Student: The binder covers a patch of strands, helices and loops near the C-terminus of a DUF5615 family PIN-like protein from Halorutilus salinus.

The target sequence: MGFVADEHVPSAVINALRSKGYNVLHAPEVYAQGDDDPELLQNCAKDGRVLLTNDRDFVRLADEKEHSGVIIYTDQKRPPREVLRAVIRIDDAYSGNLKNRTVWLGGWV

The starting minibinder: SDEKLRKLAIKLLKVILEAKKKGLGAHEAFSEAMKKDPEIQKKAEEIEELGISADATIEELEKVIKEAEKAKNVKKFLKKSFKEIREKLRKNQ

Computed backbone of the complex, before any changes:
């Protein structure tokens, strides 16, 4: 399961995911600056990557458009290990396939 | 208000409990409530701070709901209860 972390995801979370072997791209490093939310979701879908975001606006967009998965991560104070554990559990539960699925990370901690 | 948070938290807990009793996906039920309920959406950050786990057992959920209805400080009670539940789950992993 590959990820795109949006610009608000802490570096410590990205590093924890990468240290476990997940392929995580940071959106400002790989996509055009100024892309709006639909463009970000479309880019993630084209790359077959799950979007990790704190922005609940993606819940509505994810209902309207095909995508490779969205994980909502709004509690930015969580220790990176808790976020990593939840991501691993989500990955296992869905066999690495979150196509057209919106997952709230908080329920998996 | 604390009373509004109590009602919304209990609503979410009951959604999870009913899914578990029916042998349905508790995590999916959690996600649907967070997605579709406008009052839960307005308080989503406070609700997520409570640390409610969709992995809690039926027995744990029933106990927590009963006590949450009567707790003087529902936020403090739920945060503590679910911290203990999550720690217990980690020990069994």
């Amino acid at each position: 399961m590959g990820f795109v972390a949006d610009e608000h995801v802490p570096s410590a979370v990205i590093n924890a995911l990468r240290s476990k072997g997940y392929n995580v791209l940071h959106a400002p490093e790989v996509y055009a600056q100024g892309d709006d939310d639909p463009e970000l979701l479309q880019n993630c879908a084209k790359d077959g990557r799950v979007l990790l975001t704190n922005d609940r606006d993606f819940v509505r967009l994810a209902d309207e458009k095909e995508h490779s998965g969205v994980i909502i991560y709004t509690d930015q104070k969580r220790p990176p290990r808790e976020v990593l554990r939840a991501v691993i559990r989500i990955d296992d539960a869905y066999s690495g396939n979150l196509k057209n699925r919106t997952v709230w990370l908080g329920g998996w901690v | 208000s604390d009373e509004k948070l109590r009602k919304l938290a209990i609503k979410l807990l009951k959604v999870i409990l009913e899914a578990k009793k029916k042998g349905l996906g508790a995590h999916e039920a959690f996600s649907e409530a967070m997605k579709k309920d406008p009052e839960i959406q307005k308080k989503a950050e406070e609700i997520e701070e409570l640390g409610i786990s969709a992995d809690a057992t039926i027995e744990e959920l029933e106990k927590v709901i009963k006590e949450a209805e009567k707790a003087k400080n529902v936020k403090k009670f739920l945060k503590k209860s679910f911290k203990e539940i999550r720690e217990k789950l980690r020990k069994n992993q």

How should I read each step?

Tutor: Every structure and binding verdict here comes from computation, not measurement. Each step is compared with the parent, the best design so far. Substituted residues are the binder's, and the partners they touch are the target's.

Student: Glu48, in helix 3, hydrogen-bonds to Thr74 and rests against it and Trp104. Does glutamate 48 to asparagine improve binding, or is it a liability?

Tutor: It's a large predicted liability, leaving no reliable pose. The shorter, uncharged side chain may fail to reach Thr74.

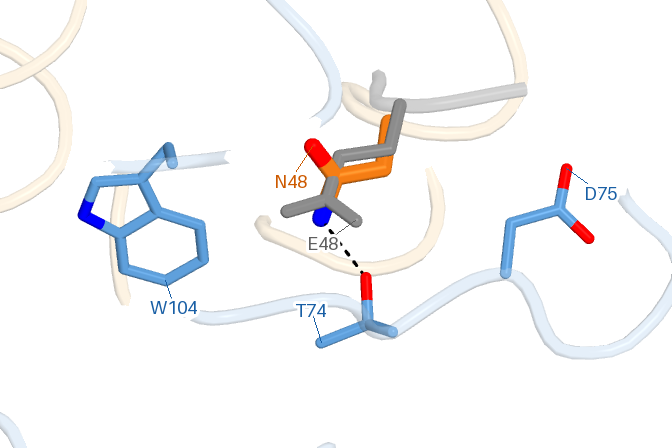
Glutamate 48 to asparagine near Thr74, Asp75 and Trp104, with the old side chain gray, the new one orange and target residues blue. Dashes in these pictures mark polar contacts in a single prediction; some don't hold up in repeat predictions, and the text doesn't count them.

Student: Glu28, in helix 2, lies against Tyr94 and hydrogen-bonds to it. Is binding impaired by glutamate 28 to arginine?

Tutor: Yes, predicted binding is impaired, and the placement becomes uncertain. Arginine probably cannot replace the carboxylate as a hydrogen-bond acceptor.

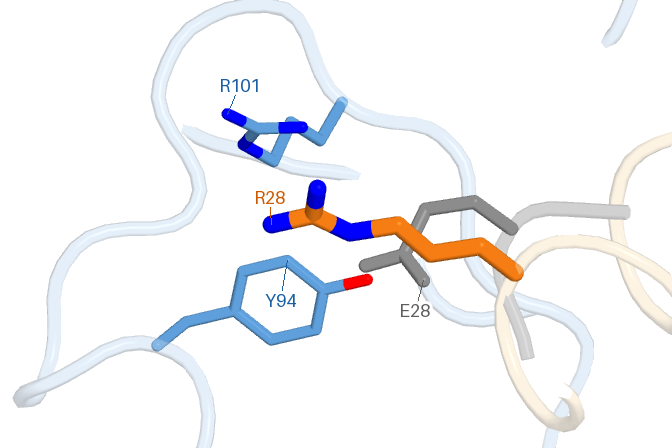
Glutamate 28 to arginine near Tyr94 and Arg101.

Student: Arg86, in helix 5, leans on Val109. Is the arginine 86 to glutamine variant worse at binding?

Tutor: No, it is predicted to be equivalent. Glutamine keeps that contact, so the charge seems dispensable.

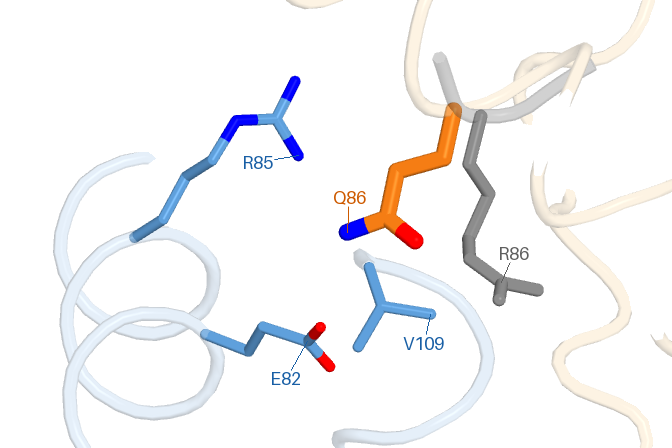
Arginine 86 to glutamine near Glu82, Arg85 and Val109.

Student: Lys35 touches Val59 and salt-bridges to Asp63, while Arg90 sits near the similarly charged Arg85. Do lysine 35 to arginine and arginine 90 to alanine together weaken the hold?

Tutor: No, the modelled hold is about the same. Arg35 keeps both of lysine's interactions, and Ala90 has no lasting partner.

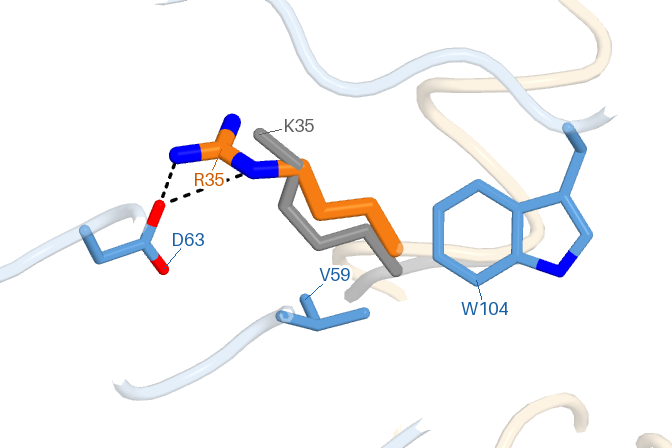
Lysine 35 to arginine near Val59, Asp63 and Trp104.

Student: Met34, in helix 2, rests on Trp104. Does methionine 34 to isoleucine help or hurt?

Tutor: It hurts predicted binding, and no dependable pose emerges. Branched isoleucine may fit the ring less well than flexible methionine.

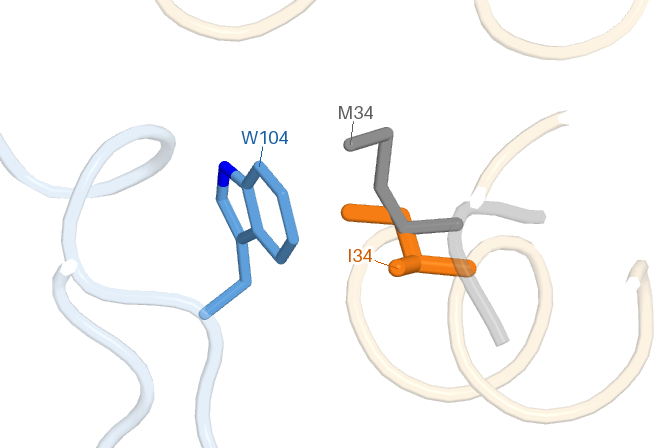
Methionine 34 to isoleucine beside Trp104.

Student: The binder's Lys63 and Glu69, in helix 4, make no steady target contact. Is binding impaired by lysine 63 to glutamine with glutamate 69 to lysine?

Tutor: No, it's preserved in the prediction. Neither replacement engages the target, which likely explains why.

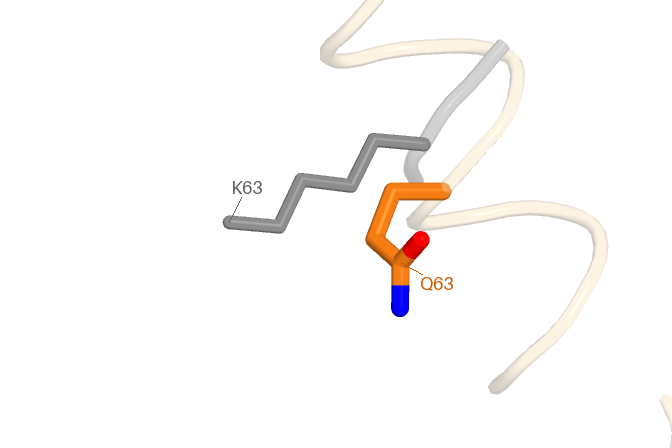
Lysine 63 to glutamine, with no target residue close enough to draw.

Student: Asp55, in a loop, salt-bridges to Arg89. Is the aspartate 55 to glycine variant a worse binder?

Tutor: Yes, it is predicted to be far worse, with no trustworthy placement. Glycine gives up the charge pair and may also loosen the loop.

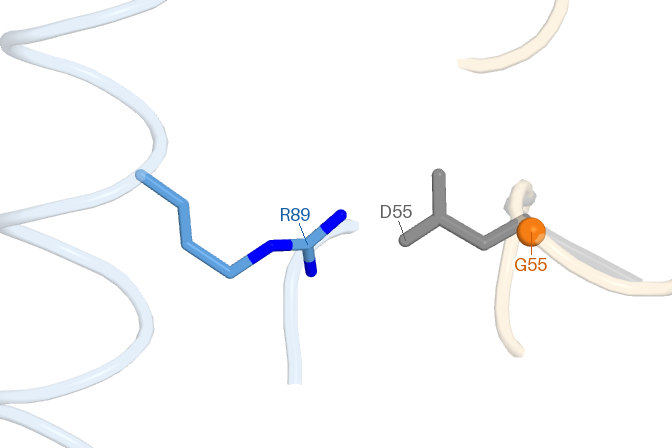
Aspartate 55 to glycine near Arg89, with the variant laid onto the parent's pose.

Student: Ser31, in helix 2, only grazes Thr102, Val103 and Trp104. Does serine 31 to aspartate reduce the hold?

Tutor: No, the computed hold becomes firmer, and this becomes the parent. Asp31 presses against Val103 and Trp104 and hydrogen-bonds to the Trp104 backbone. A carboxylate plausibly suits an exposed amide on that strand.

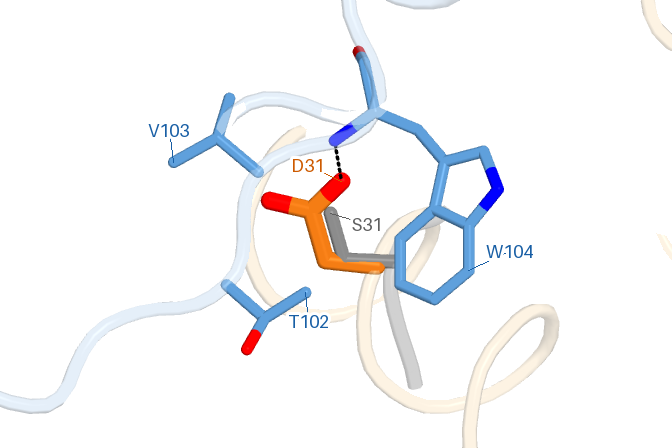
Serine 31 to aspartate near Thr102, Val103 and Trp104.

Student: Glu48 now lies against Thr74, hydrogen-bonding to its side chain and backbone, with a backbone-mediated bond to Arg78 too. Is glutamate 48 to tyrosine an improvement or a liability?

Tutor: A large predicted liability, with no settled pose. Since shorter asparagine and bulkier tyrosine both fare badly, the site seems to need glutamate's combination of reach and charge.

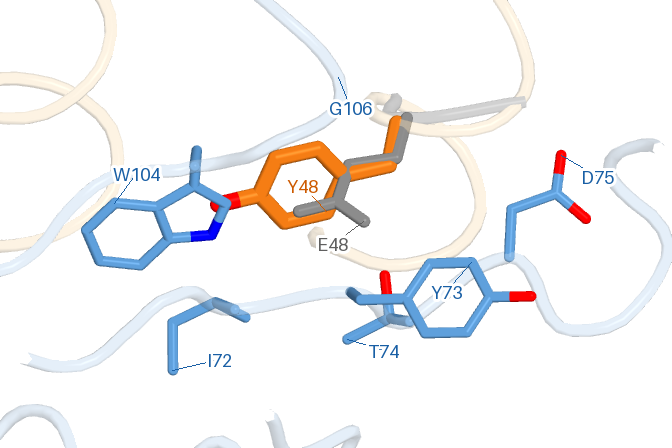
Glutamate 48 to tyrosine near Thr74, Trp104 and Gly106, with the variant laid onto the parent's pose.

Student: Glu28 bonds to Tyr94, and Phe30 lies against Trp104 and Gly107. Is binding impaired by glutamate 28 to methionine with phenylalanine 30 to isoleucine?

Tutor: Yes, predicted binding is badly impaired, and the pose is unresolved. A strong hydrogen-bond acceptor and an aromatic ring vanish together, so neither can be singled out.

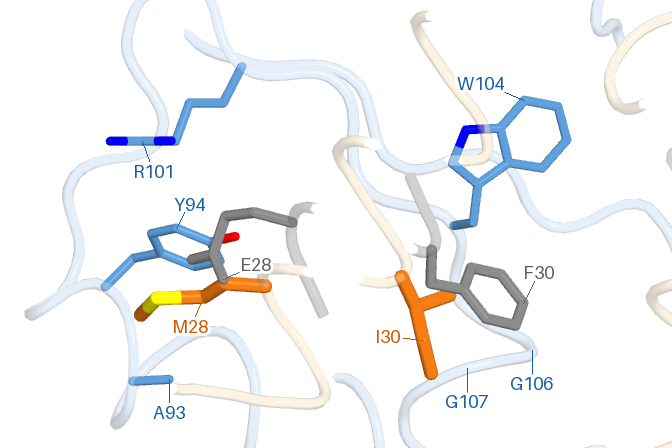
Glutamate 28 to methionine and phenylalanine 30 to isoleucine near Tyr94, Trp104 and Gly107.

Student: Lys35 still touches Val59 and pairs with Asp63. Is the lysine 35 to methionine variant worse?

Tutor: No, it is computed to be equivalent. Met35 nestles against Val59, Asp63 and Thr102, perhaps offsetting the lost salt bridge. Elsewhere, the binder's Gln41 loses a backbone hydrogen bond with Arg56, and its Glu49 no longer sits close to Asp75.

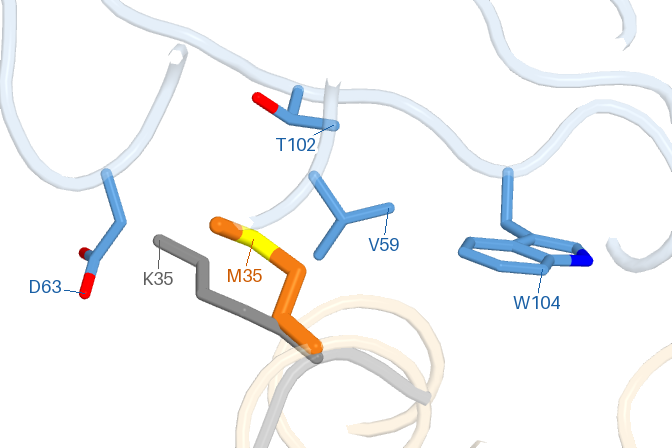
Lysine 35 to methionine near Val59, Asp63, Thr102 and Trp104.

Student: In the parent, Glu49 sits near Asp75, another negative charge. Does glutamate 49 to asparagine loosen the hold?

Tutor: No, the expected hold is essentially unaffected. Asn49 just brushes Asp75, while the binder's Arg86 comes near Arg78, so one repulsion may replace another.

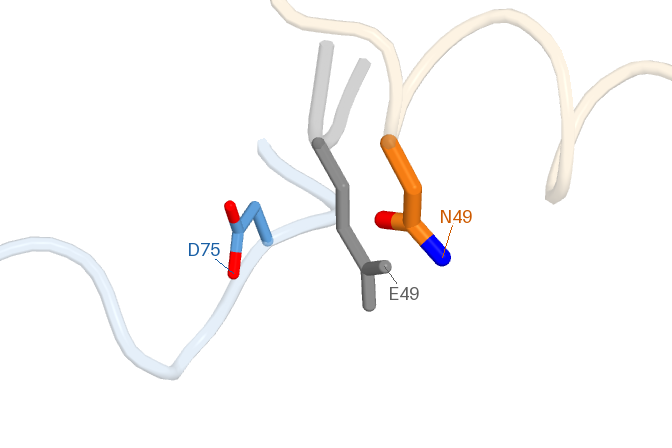
Glutamate 49 to asparagine near Asp75.

Student: Arg90, in helix 5, remains near the positive Arg85. Does arginine 90 to glutamate help or hurt?

Tutor: Neither; it's predicted to be neutral. Glu90 rests on Arg85 without a salt bridge, and the binder's Glu49 is no longer close to Asp75. These like charges apparently cost little.

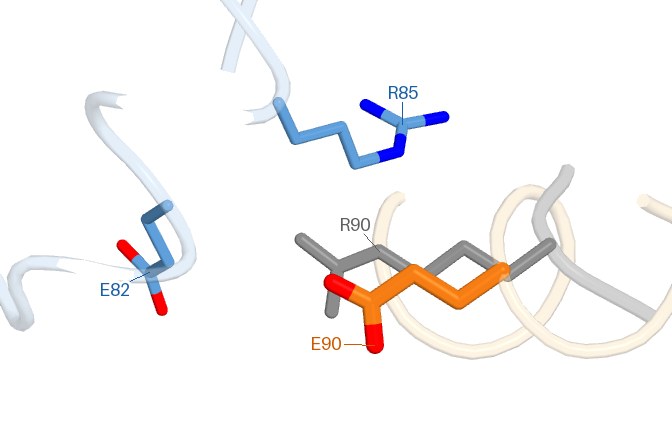
Arginine 90 to glutamate near Glu82 and Arg85.

Student: Leu89, in the same helix, has no lasting partner. Is binding impaired by leucine 89 to phenylalanine?

Tutor: Not at all; predicted binding is enhanced, and Phe89 is carried forward. It lies against the target's Arg89, possibly gaining from the attraction between an aromatic ring and a cation.

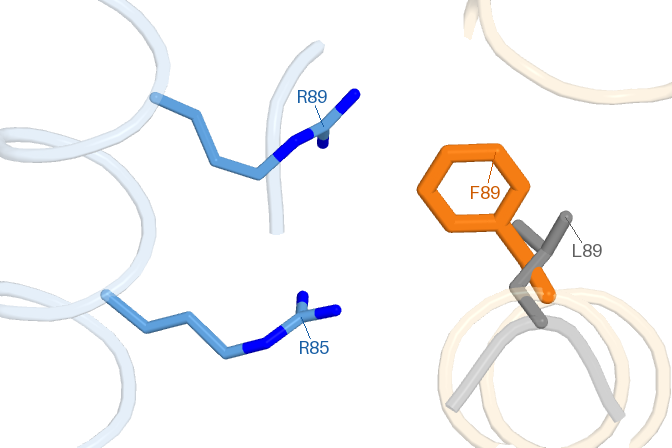
Leucine 89 to phenylalanine near the target's Arg85 and Arg89.

Student: Phe30 still rests on Trp104 and Gly107. Is the phenylalanine 30 to tyrosine variant worse?

Tutor: No, it is predicted to be better and becomes the parent. Tyr30 touches the same residues, so the contacts don't explain the gain.

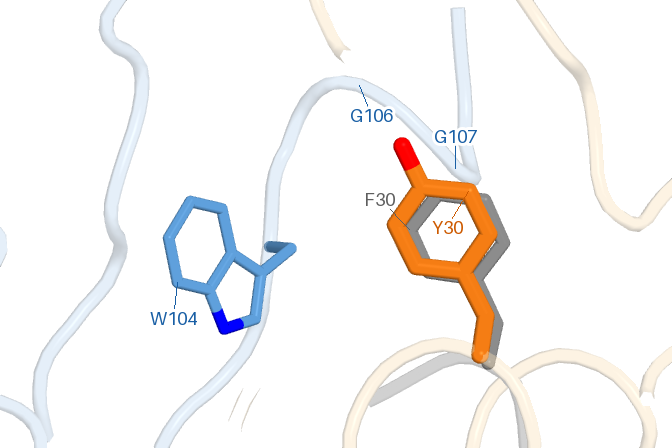
Phenylalanine 30 to tyrosine near Trp104, Gly106 and Gly107.

Student: The binder's Phe89 leans on the target's Arg89. Does phenylalanine 89 to arginine reduce the hold?

Tutor: Yes, the modelled hold is reduced. The new arginine, like the original leucine, makes no steady contact. That suggests the ring matters, and like charges may also repel.

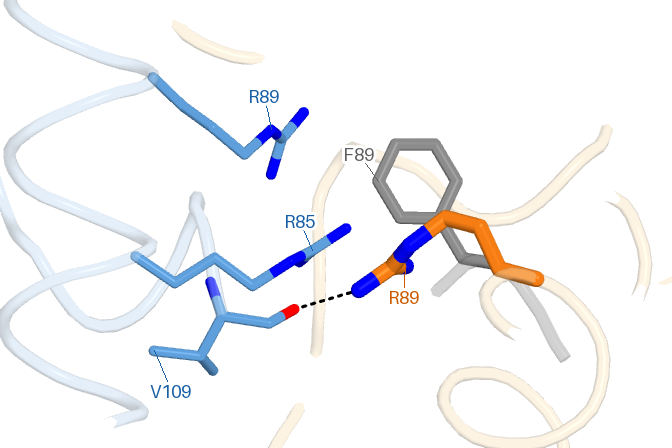
Phenylalanine 89 to arginine near the target's Arg85, Arg89 and Val109.

Student: Asp31 touches Val103 and Trp104 and bonds to the latter's backbone. Does aspartate 31 to lysine improve binding, or is it a liability?

Tutor: It's a large predicted liability, leaving the placement in doubt. Lysine is long and cannot accept that hydrogen bond, whereas small serine was tolerated, so crowding or charge may contribute.

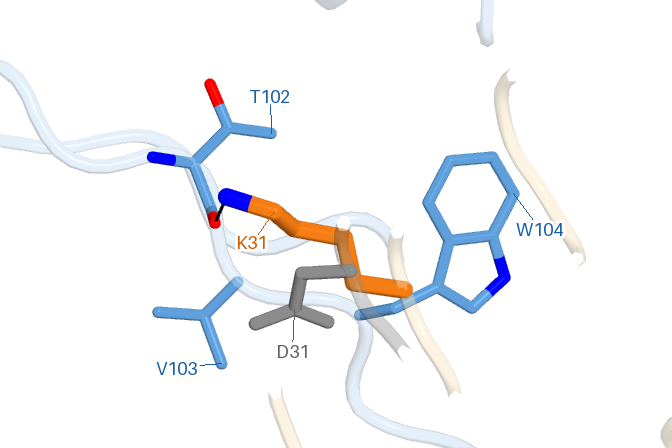
Aspartate 31 to lysine near Thr102, Val103 and Trp104.

Student: Ser53, in the loop, lightly touches Gly107 and Val109. Is binding impaired by serine 53 to aspartate?

Tutor: Yes, severely, by prediction. The binder adopts a different pose, where Asp53 salt-bridges to Arg101. Perhaps the original site cannot accommodate a larger, charged group.

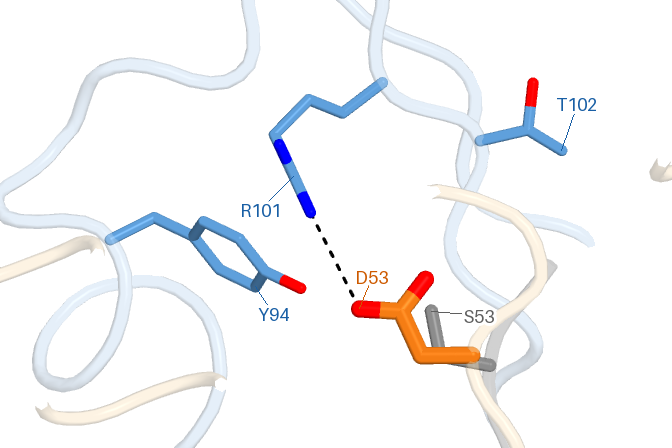
Serine 53 to aspartate near Tyr94, Arg101 and Thr102, with the old binder laid onto the new pose.

Student: Lys35 contacts Val59 and Asp63, and Gln41, in helix 3, has a backbone hydrogen bond with Arg56. Is the variant combining lysine 35 to methionine and glutamine 41 to leucine worse?

Tutor: No, it is predicted to be better, and both are kept. Met35 touches Val59, Thr102 and Trp104. Leu41 retains the backbone bond and settles against Arg56, Val59 and Trp104, while the binder's Glu48 shifts its packing from Gly106 to Trp104. A larger hydrophobic cluster probably helps. Met35 alone was neutral in an earlier parent, but Leu41 is never tried alone, so the gain belongs to the pair.

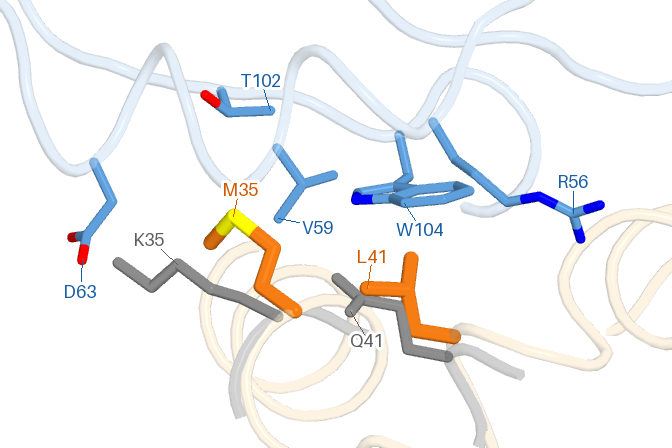
Glutamine 41 to leucine and lysine 35 to methionine near Arg56, Val59, Asp63, Thr102 and Trp104.

Student: Which design is best overall?

Tutor: That one, carrying Tyr30, Asp31, Met35, Leu41 and Phe89. It is predicted to bind far better than the start, with a confidently modelled interface.

Its sequence: SDEKLRKLAIKLLKVILEAKKKGLGAHEAYDEAMMKDPEILKKAEEIEELGISADATIEELEKVIKEAEKAKNVKKFLKKSFKEIREKFRKNQ

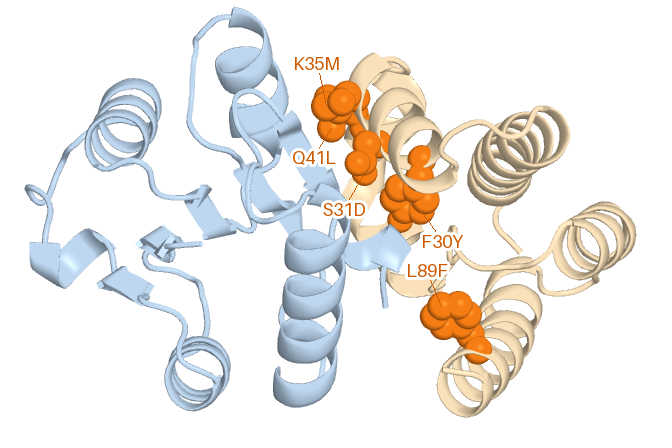
The final complex, with the target pale blue, the binder pale orange and side chains that differ from the start as orange spheres.

Student: So what does this target want from a binder?

Tutor: The predictions favor surrounding the target's Trp104 and neighboring Val59 with well-fitted packing: tyrosine at binder position 30, methionine at 34, and methionine at 35 together with leucine at 41. They also favor acidic side chains on the binder at particular spots: Glu28 for Tyr94, Asp31 for the Trp104 backbone, Glu48 for Thr74 and Asp55 for Arg89. An aromatic ring at binder position 89 suits that same target arginine.

Binder positions 49, 63, 69, 86 and 90 tolerate the changes tried. The predictions argue against removing those four acids, introducing positive charge at 28, 31 or 89, or placing isoleucine at 34 or aspartate at 53.